# Editing an antibody against UPF0235 protein ENG29_02130

The target is the bacterial UPF0235 protein ENG29_02130. The site spans several strands, neighbouring loops and a helix near the C-terminus.

Target sequence: MAEVNVRVYPGSAIGSIKEATDTIIRIAIKEQAREGKANRALISFLSKALSIPKSRITIVRGNKSRDKVIRIEALRIEEIINRLNKKMKP

Starting antibody Fv: VH: QVQLQESGPGLVKPSETLSLTCTVSGGSFSFASWSWIRQPPGKGLEWIGYIYGSVNTKYNPSLKSRVTISVDTAKNQFSLNLNSVTAADTAVYYCARFTRTGTYVTGQSKYSAVWGQGTPVTVSS VL: DIVMTQSPLSLPVTPGEPASMSCRSSQSLLLPNGDNLLDWYLQKPGQSPQLLIYLASNRASGVSDRFSGSGSGTNFTLKISRVEAEDVGVYYCMQTLHLPRTFGPGTKVDIK

All structures and binding outcomes here are computed predictions, and none has been measured. Numbering is sequential along each chain. Antibody residues are marked heavy or light, and unmarked residues belong to the target. Each step edits the parent sequence, meaning the best design so far.

## Step 1

Problem: Light Asn33 in CDR-L1 hydrogen-bonds to Asn5 and rests against Asn5 and Val69. Does light N33D bring a predicted gain, loss or no real change in binding?

Solution: A predicted loss. The variant cannot be placed confidently, so its contacts offer no explanation.

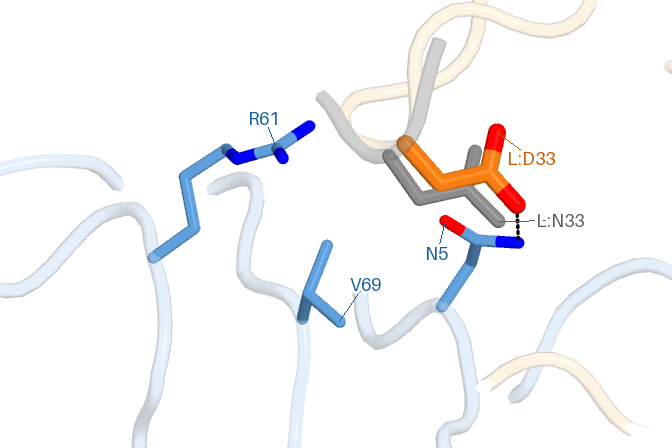
Light N33D with Asn5, Arg61 and Val69, showing the old side chain in gray, the new in orange and target residues in blue. Here and below, any dashes link polar atoms that lie close in one sampled model; the discussion ignores those that don't recur across predictions.

## Step 2

Problem: Heavy Ser33 in CDR-H1 has no consistent target contact. Does heavy S33K help or harm modelled binding?

Solution: It helps in the model and is kept. The lysine lies against Thr21 and forms a salt bridge with Asp22. Pairing these charges probably outweighs contacts lost by heavy Tyr50 and heavy Asn56.

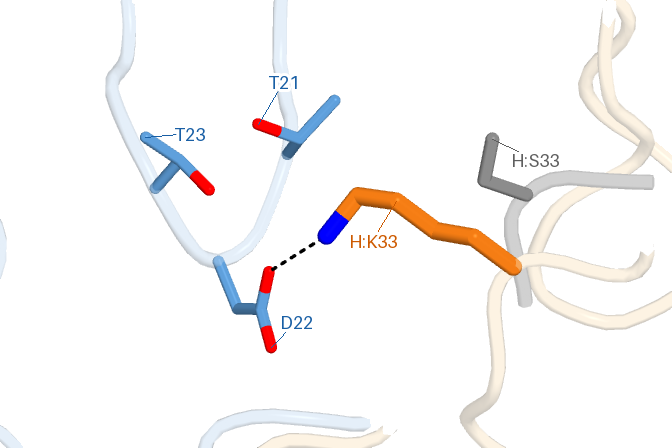
Heavy S33K with Thr21, Asp22 and Thr23.

## Step 3

Problem: Heavy Val105 in CDR-H3 grazes Glu3. Does heavy V105I give better predicted affinity than the parent sequence?

Solution: No, poorer predicted affinity. Isoleucine holds no lasting contact, though so small a difference does little to explain the result.

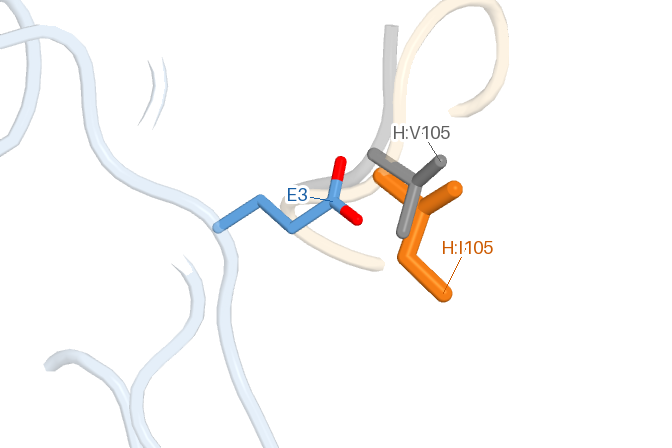
Heavy V105I with Glu3.

## Step 4

Problem: Heavy Arg100 in CDR-H3 leans on Asp22 and hydrogen-bonds to its backbone. If only predicted improvements are worth making, does heavy R100Y qualify?

Solution: It qualifies and is kept; predicted binding rises sharply. Tyrosine packs against Asp22 and Thr23, hydrogen-bonds to Asn5, and bonds to Asp22 through its own backbone. Heavy Tyr104 trades Asp22 and Ile77 for Glu3, Val60 and Val69. The broad ring may fit the target loop better and reposition CDR-H3.

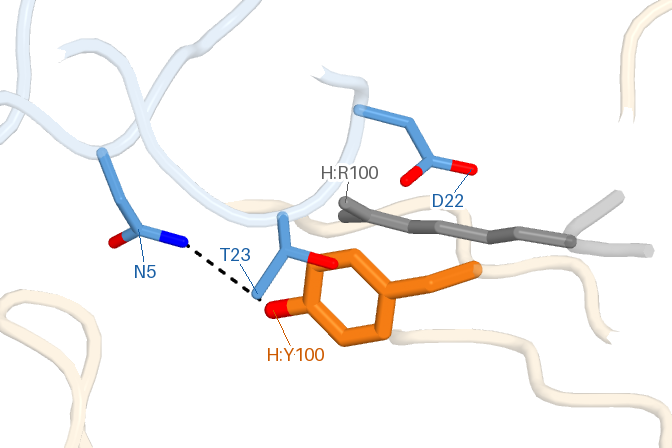
Heavy R100Y with Asn5, Asp22 and Thr23.

## Step 5

Problem: Heavy Thr101 in CDR-H3 lacks a stable target partner. Say we introduce heavy T101L: should we expect a gain, a loss or no real change?

Solution: A predicted gain, carried forward. Leucine reaches Ile77 on the helix, and the backbone of heavy Val105 gains a hydrogen bond to Glu3. Burying hydrophobic surface is the likely benefit.

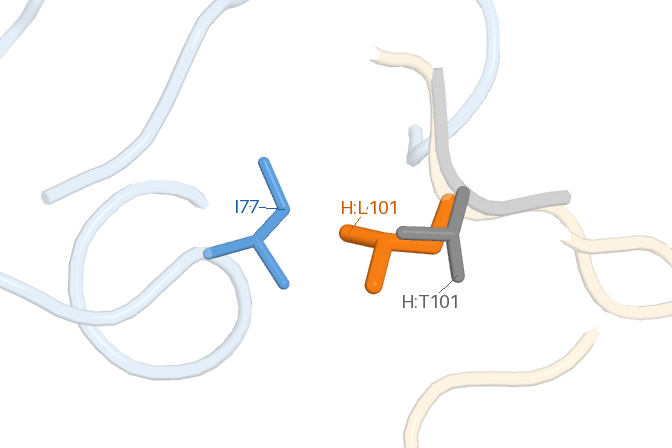
Heavy T101L with Ile77.

## Step 6

Problem: Light Leu99 in CDR-L3 has no persistent target contact in the parent sequence. Is light L99P expected to help or harm?

Solution: Neither, really, so the parent sequence stays. Proline does not engage the target either, which probably explains the tie.

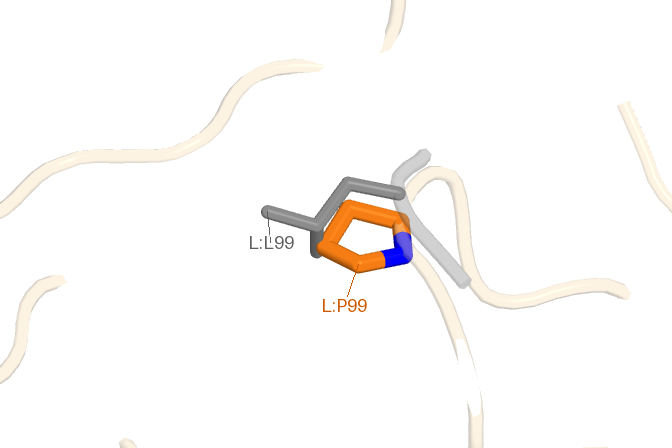
Light L99P, with no target residue near enough to draw.

## Step 7

Problem: Heavy Tyr100 now sits against Asp22 and Thr23, its backbone hydrogen-bonded to Asp22. Does heavy Y100N improve computed affinity?

Solution: No, computed affinity is far poorer. Asparagine keeps the backbone bond but loses the packing, while heavy Lys33 and heavy Tyr104 shed contacts. The ring seems to support the surrounding interface.

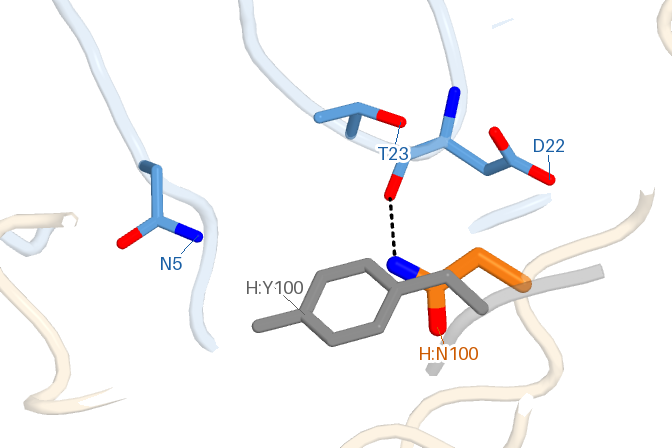
Heavy Y100N with Asn5, Asp22 and Thr23.

## Step 8

Problem: Light Pro32 in CDR-L1 nestles against Asn5, Asp67 and Lys68, and its backbone hydrogen-bonds to Arg61. Does light P32S belong on a shortlist of predicted improvements?

Solution: It doesn't; predicted binding falls steeply. No reliable pose emerges, so the cause is uncertain, but proline's rigidity and packing may hold this loop in place.

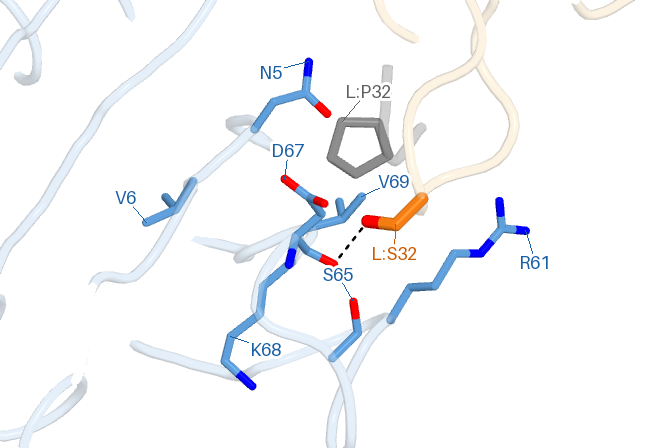
Light P32S with target residues including Asn5, Arg61, Asp67 and Lys68.

## Step 9

Problem: Light Leu37 in CDR-L1 touches Thr23. With light L37F, is the prediction a gain, a loss or no real change?

Solution: A large predicted loss. Phenylalanine still touches Thr23, but light Leu31 no longer does. Heavy Phe31 also loses Asn82, and heavy Tyr104 its bond to Glu3. The bulkier ring may shift the whole interface.

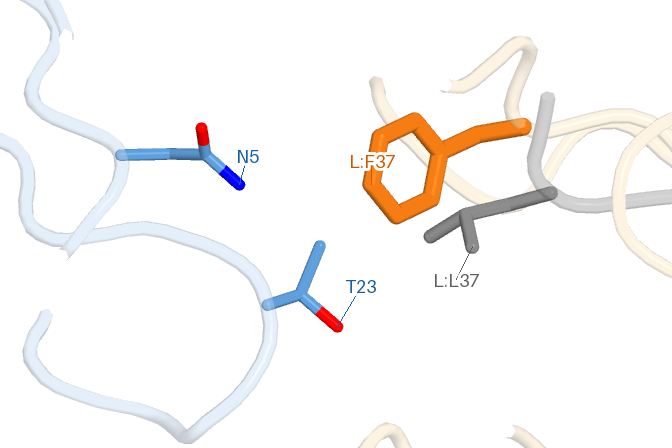
Light L37F with Asn5 and Thr23.

## Step 10

Problem: Light Leu31 in CDR-L1 packs against Asn5 and Thr23. Does light L31T help or harm predicted binding?

Solution: It harms predicted binding greatly. Threonine only brushes Asn5, and hydrogen bonds from the heavy chain to Thr21 and Asp22 disappear. The shorter, more polar side chain probably leaves this space underfilled.

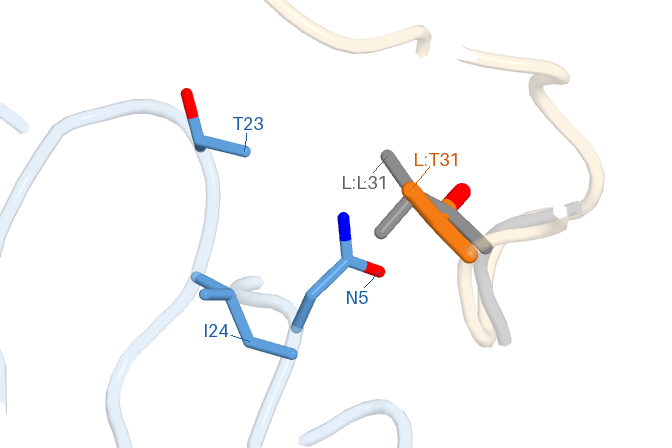
Light L31T with Asn5, Thr23 and Ile24.

## Step 11

Problem: Heavy Thr103 in CDR-H3 only just reaches Glu3. Does heavy T103N beat the parent sequence in modelled affinity?

Solution: No, modelled affinity is about equal, and the edit is dropped. Asparagine skims Glu3 too, suggesting that either small polar residue serves.

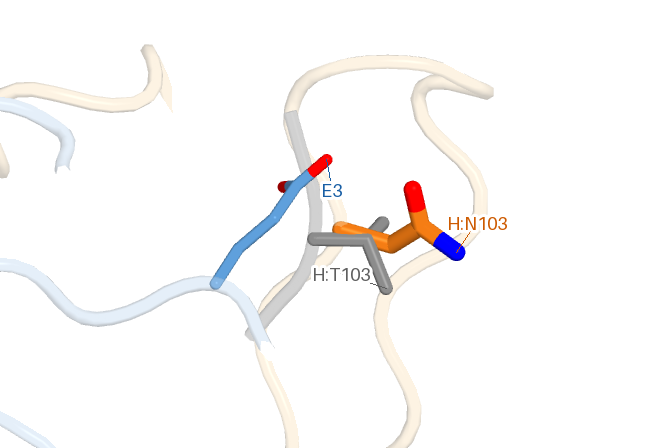
Heavy T103N with Glu3.

## Step 12

Problem: Heavy Tyr100 covers Asp22 and Thr23. With a budget only for expected improvements, does heavy Y100H qualify?

Solution: It doesn't; expected binding drops a long way. Histidine keeps the backbone bond to Asp22 and hydrogen-bonds to Thr23, but stops packing against Asp22. Heavy Tyr104 loses its hold on Glu3, Val60 and Arg61. New hydrogen bonds, here and in CDR-H2, apparently cannot replace the larger ring.

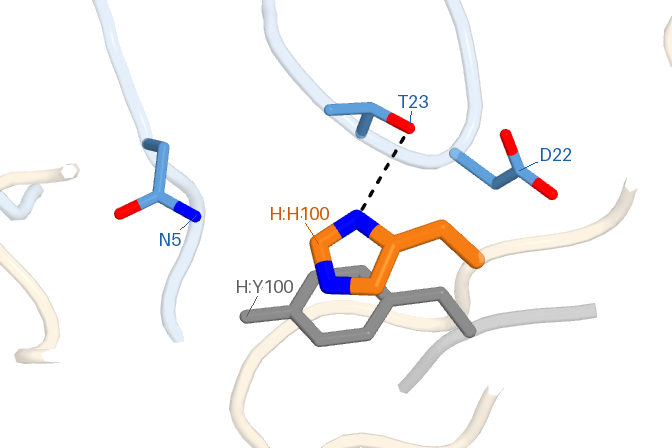
Heavy Y100H with Asn5, Asp22 and Thr23.

## Step 13

Problem: Heavy Lys33 hydrogen-bonds to Thr21 and Thr23 and forms a salt bridge with Asp22. Suppose we make heavy K33Y: predicted gain, loss or no real change?

Solution: A predicted loss. Tyrosine hydrogen-bonds to these same residues, but the salt bridge goes, as does the backbone bond from heavy Tyr100 to Asp22. Positive charge probably matters here.

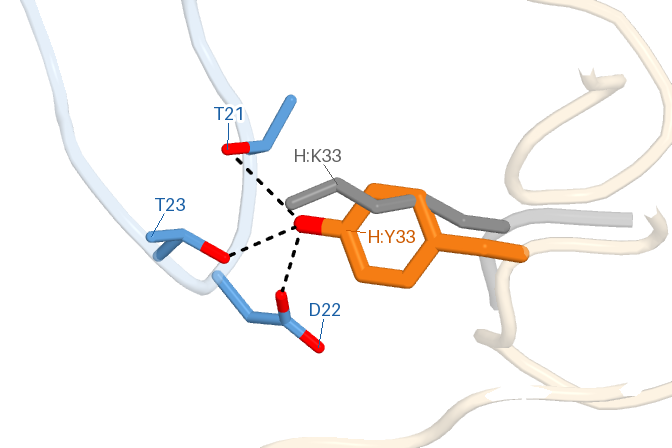
Heavy K33Y with Thr21, Asp22 and Thr23.

## Step 14

Problem: Heavy Phe98 in CDR-H3 makes no regular contact with the target. Does heavy F98W help or harm computed binding?

Solution: Neither, and the parent sequence stands. Tryptophan also finds no partner, so its extra surface presumably goes unused.

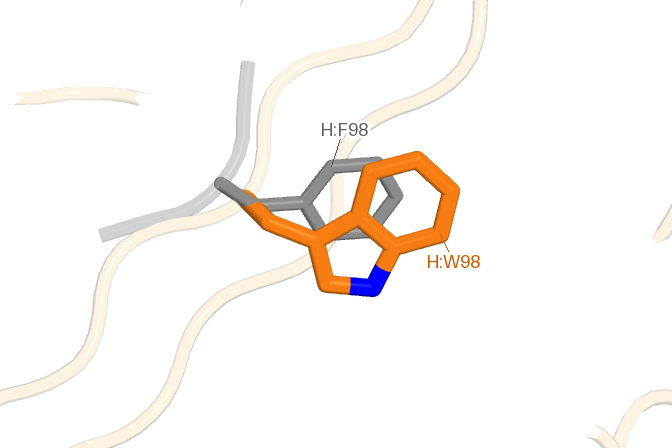
Heavy F98W, with no target residue near enough to draw.

## Step 15

Problem: Heavy Tyr104 in CDR-H3 lies against Val60, Arg61 and Val69, its backbone hydrogen-bonded to Glu3. Does heavy Y104L raise predicted affinity?

Solution: No, predicted affinity is poorer. Leucine keeps no stable contact, and heavy Val105 loses its backbone bond to Glu3. Leucine likely lacks the reach and flat face needed to cover these strands.

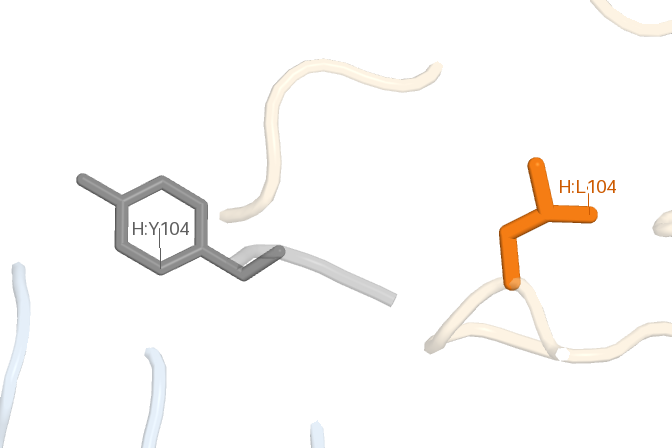
Heavy Y104L, with the old binder laid onto the new pose and no target residue near enough to draw.

## What this target wants

The best design carries heavy S33K/R100Y/T101L. It has a confidently modelled interface and is predicted to bind far better than the start.

Final sequence: VH: QVQLQESGPGLVKPSETLSLTCTVSGGSFSFAKWSWIRQPPGKGLEWIGYIYGSVNTKYNPSLKSRVTISVDTAKNQFSLNLNSVTAADTAVYYCARFTYLGTYVTGQSKYSAVWGQGTPVTVSS VL: DIVMTQSPLSLPVTPGEPASMSCRSSQSLLLPNGDNLLDWYLQKPGQSPQLLIYLASNRASGVSDRFSGSGSGTNFTLKISRVEAEDVGVYYCMQTLHLPRTFGPGTKVDIK

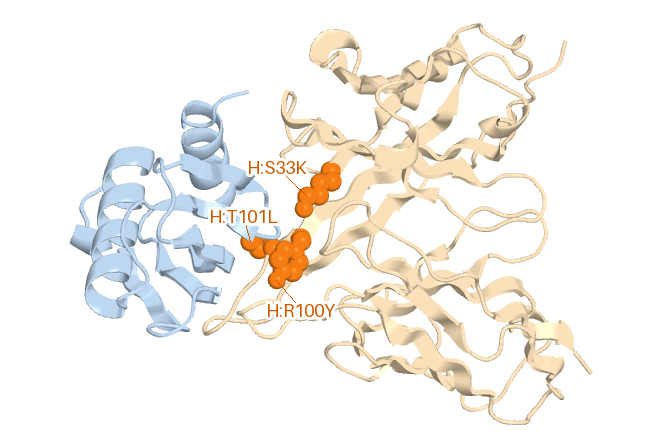
The final complex, with the target in pale blue, the binder in pale orange and the side chains of heavy S33K/R100Y/T101L as orange spheres.

The predictions favor surrounding Thr21, Asp22 and Thr23 with a positive charge at heavy 33, a large aromatic ring at heavy 100, and leucines at light 31 and light 37. Across the strands they favor tyrosine at heavy 104, proline at light 32 and neutral asparagine at light 33. At the helix they favor hydrophobic leucine at heavy 101. Heavy Phe31, heavy Tyr52 and heavy Asn56 also meet the helix but are untested.

The predictions disfavor shrinking heavy Tyr100, heavy Tyr104 or light Leu31, enlarging light Leu37 or heavy Val105, and placing serine at light 32 or aspartate at light 33. Added hydrogen bonds do not appear to make up for lost packing or charge pairing.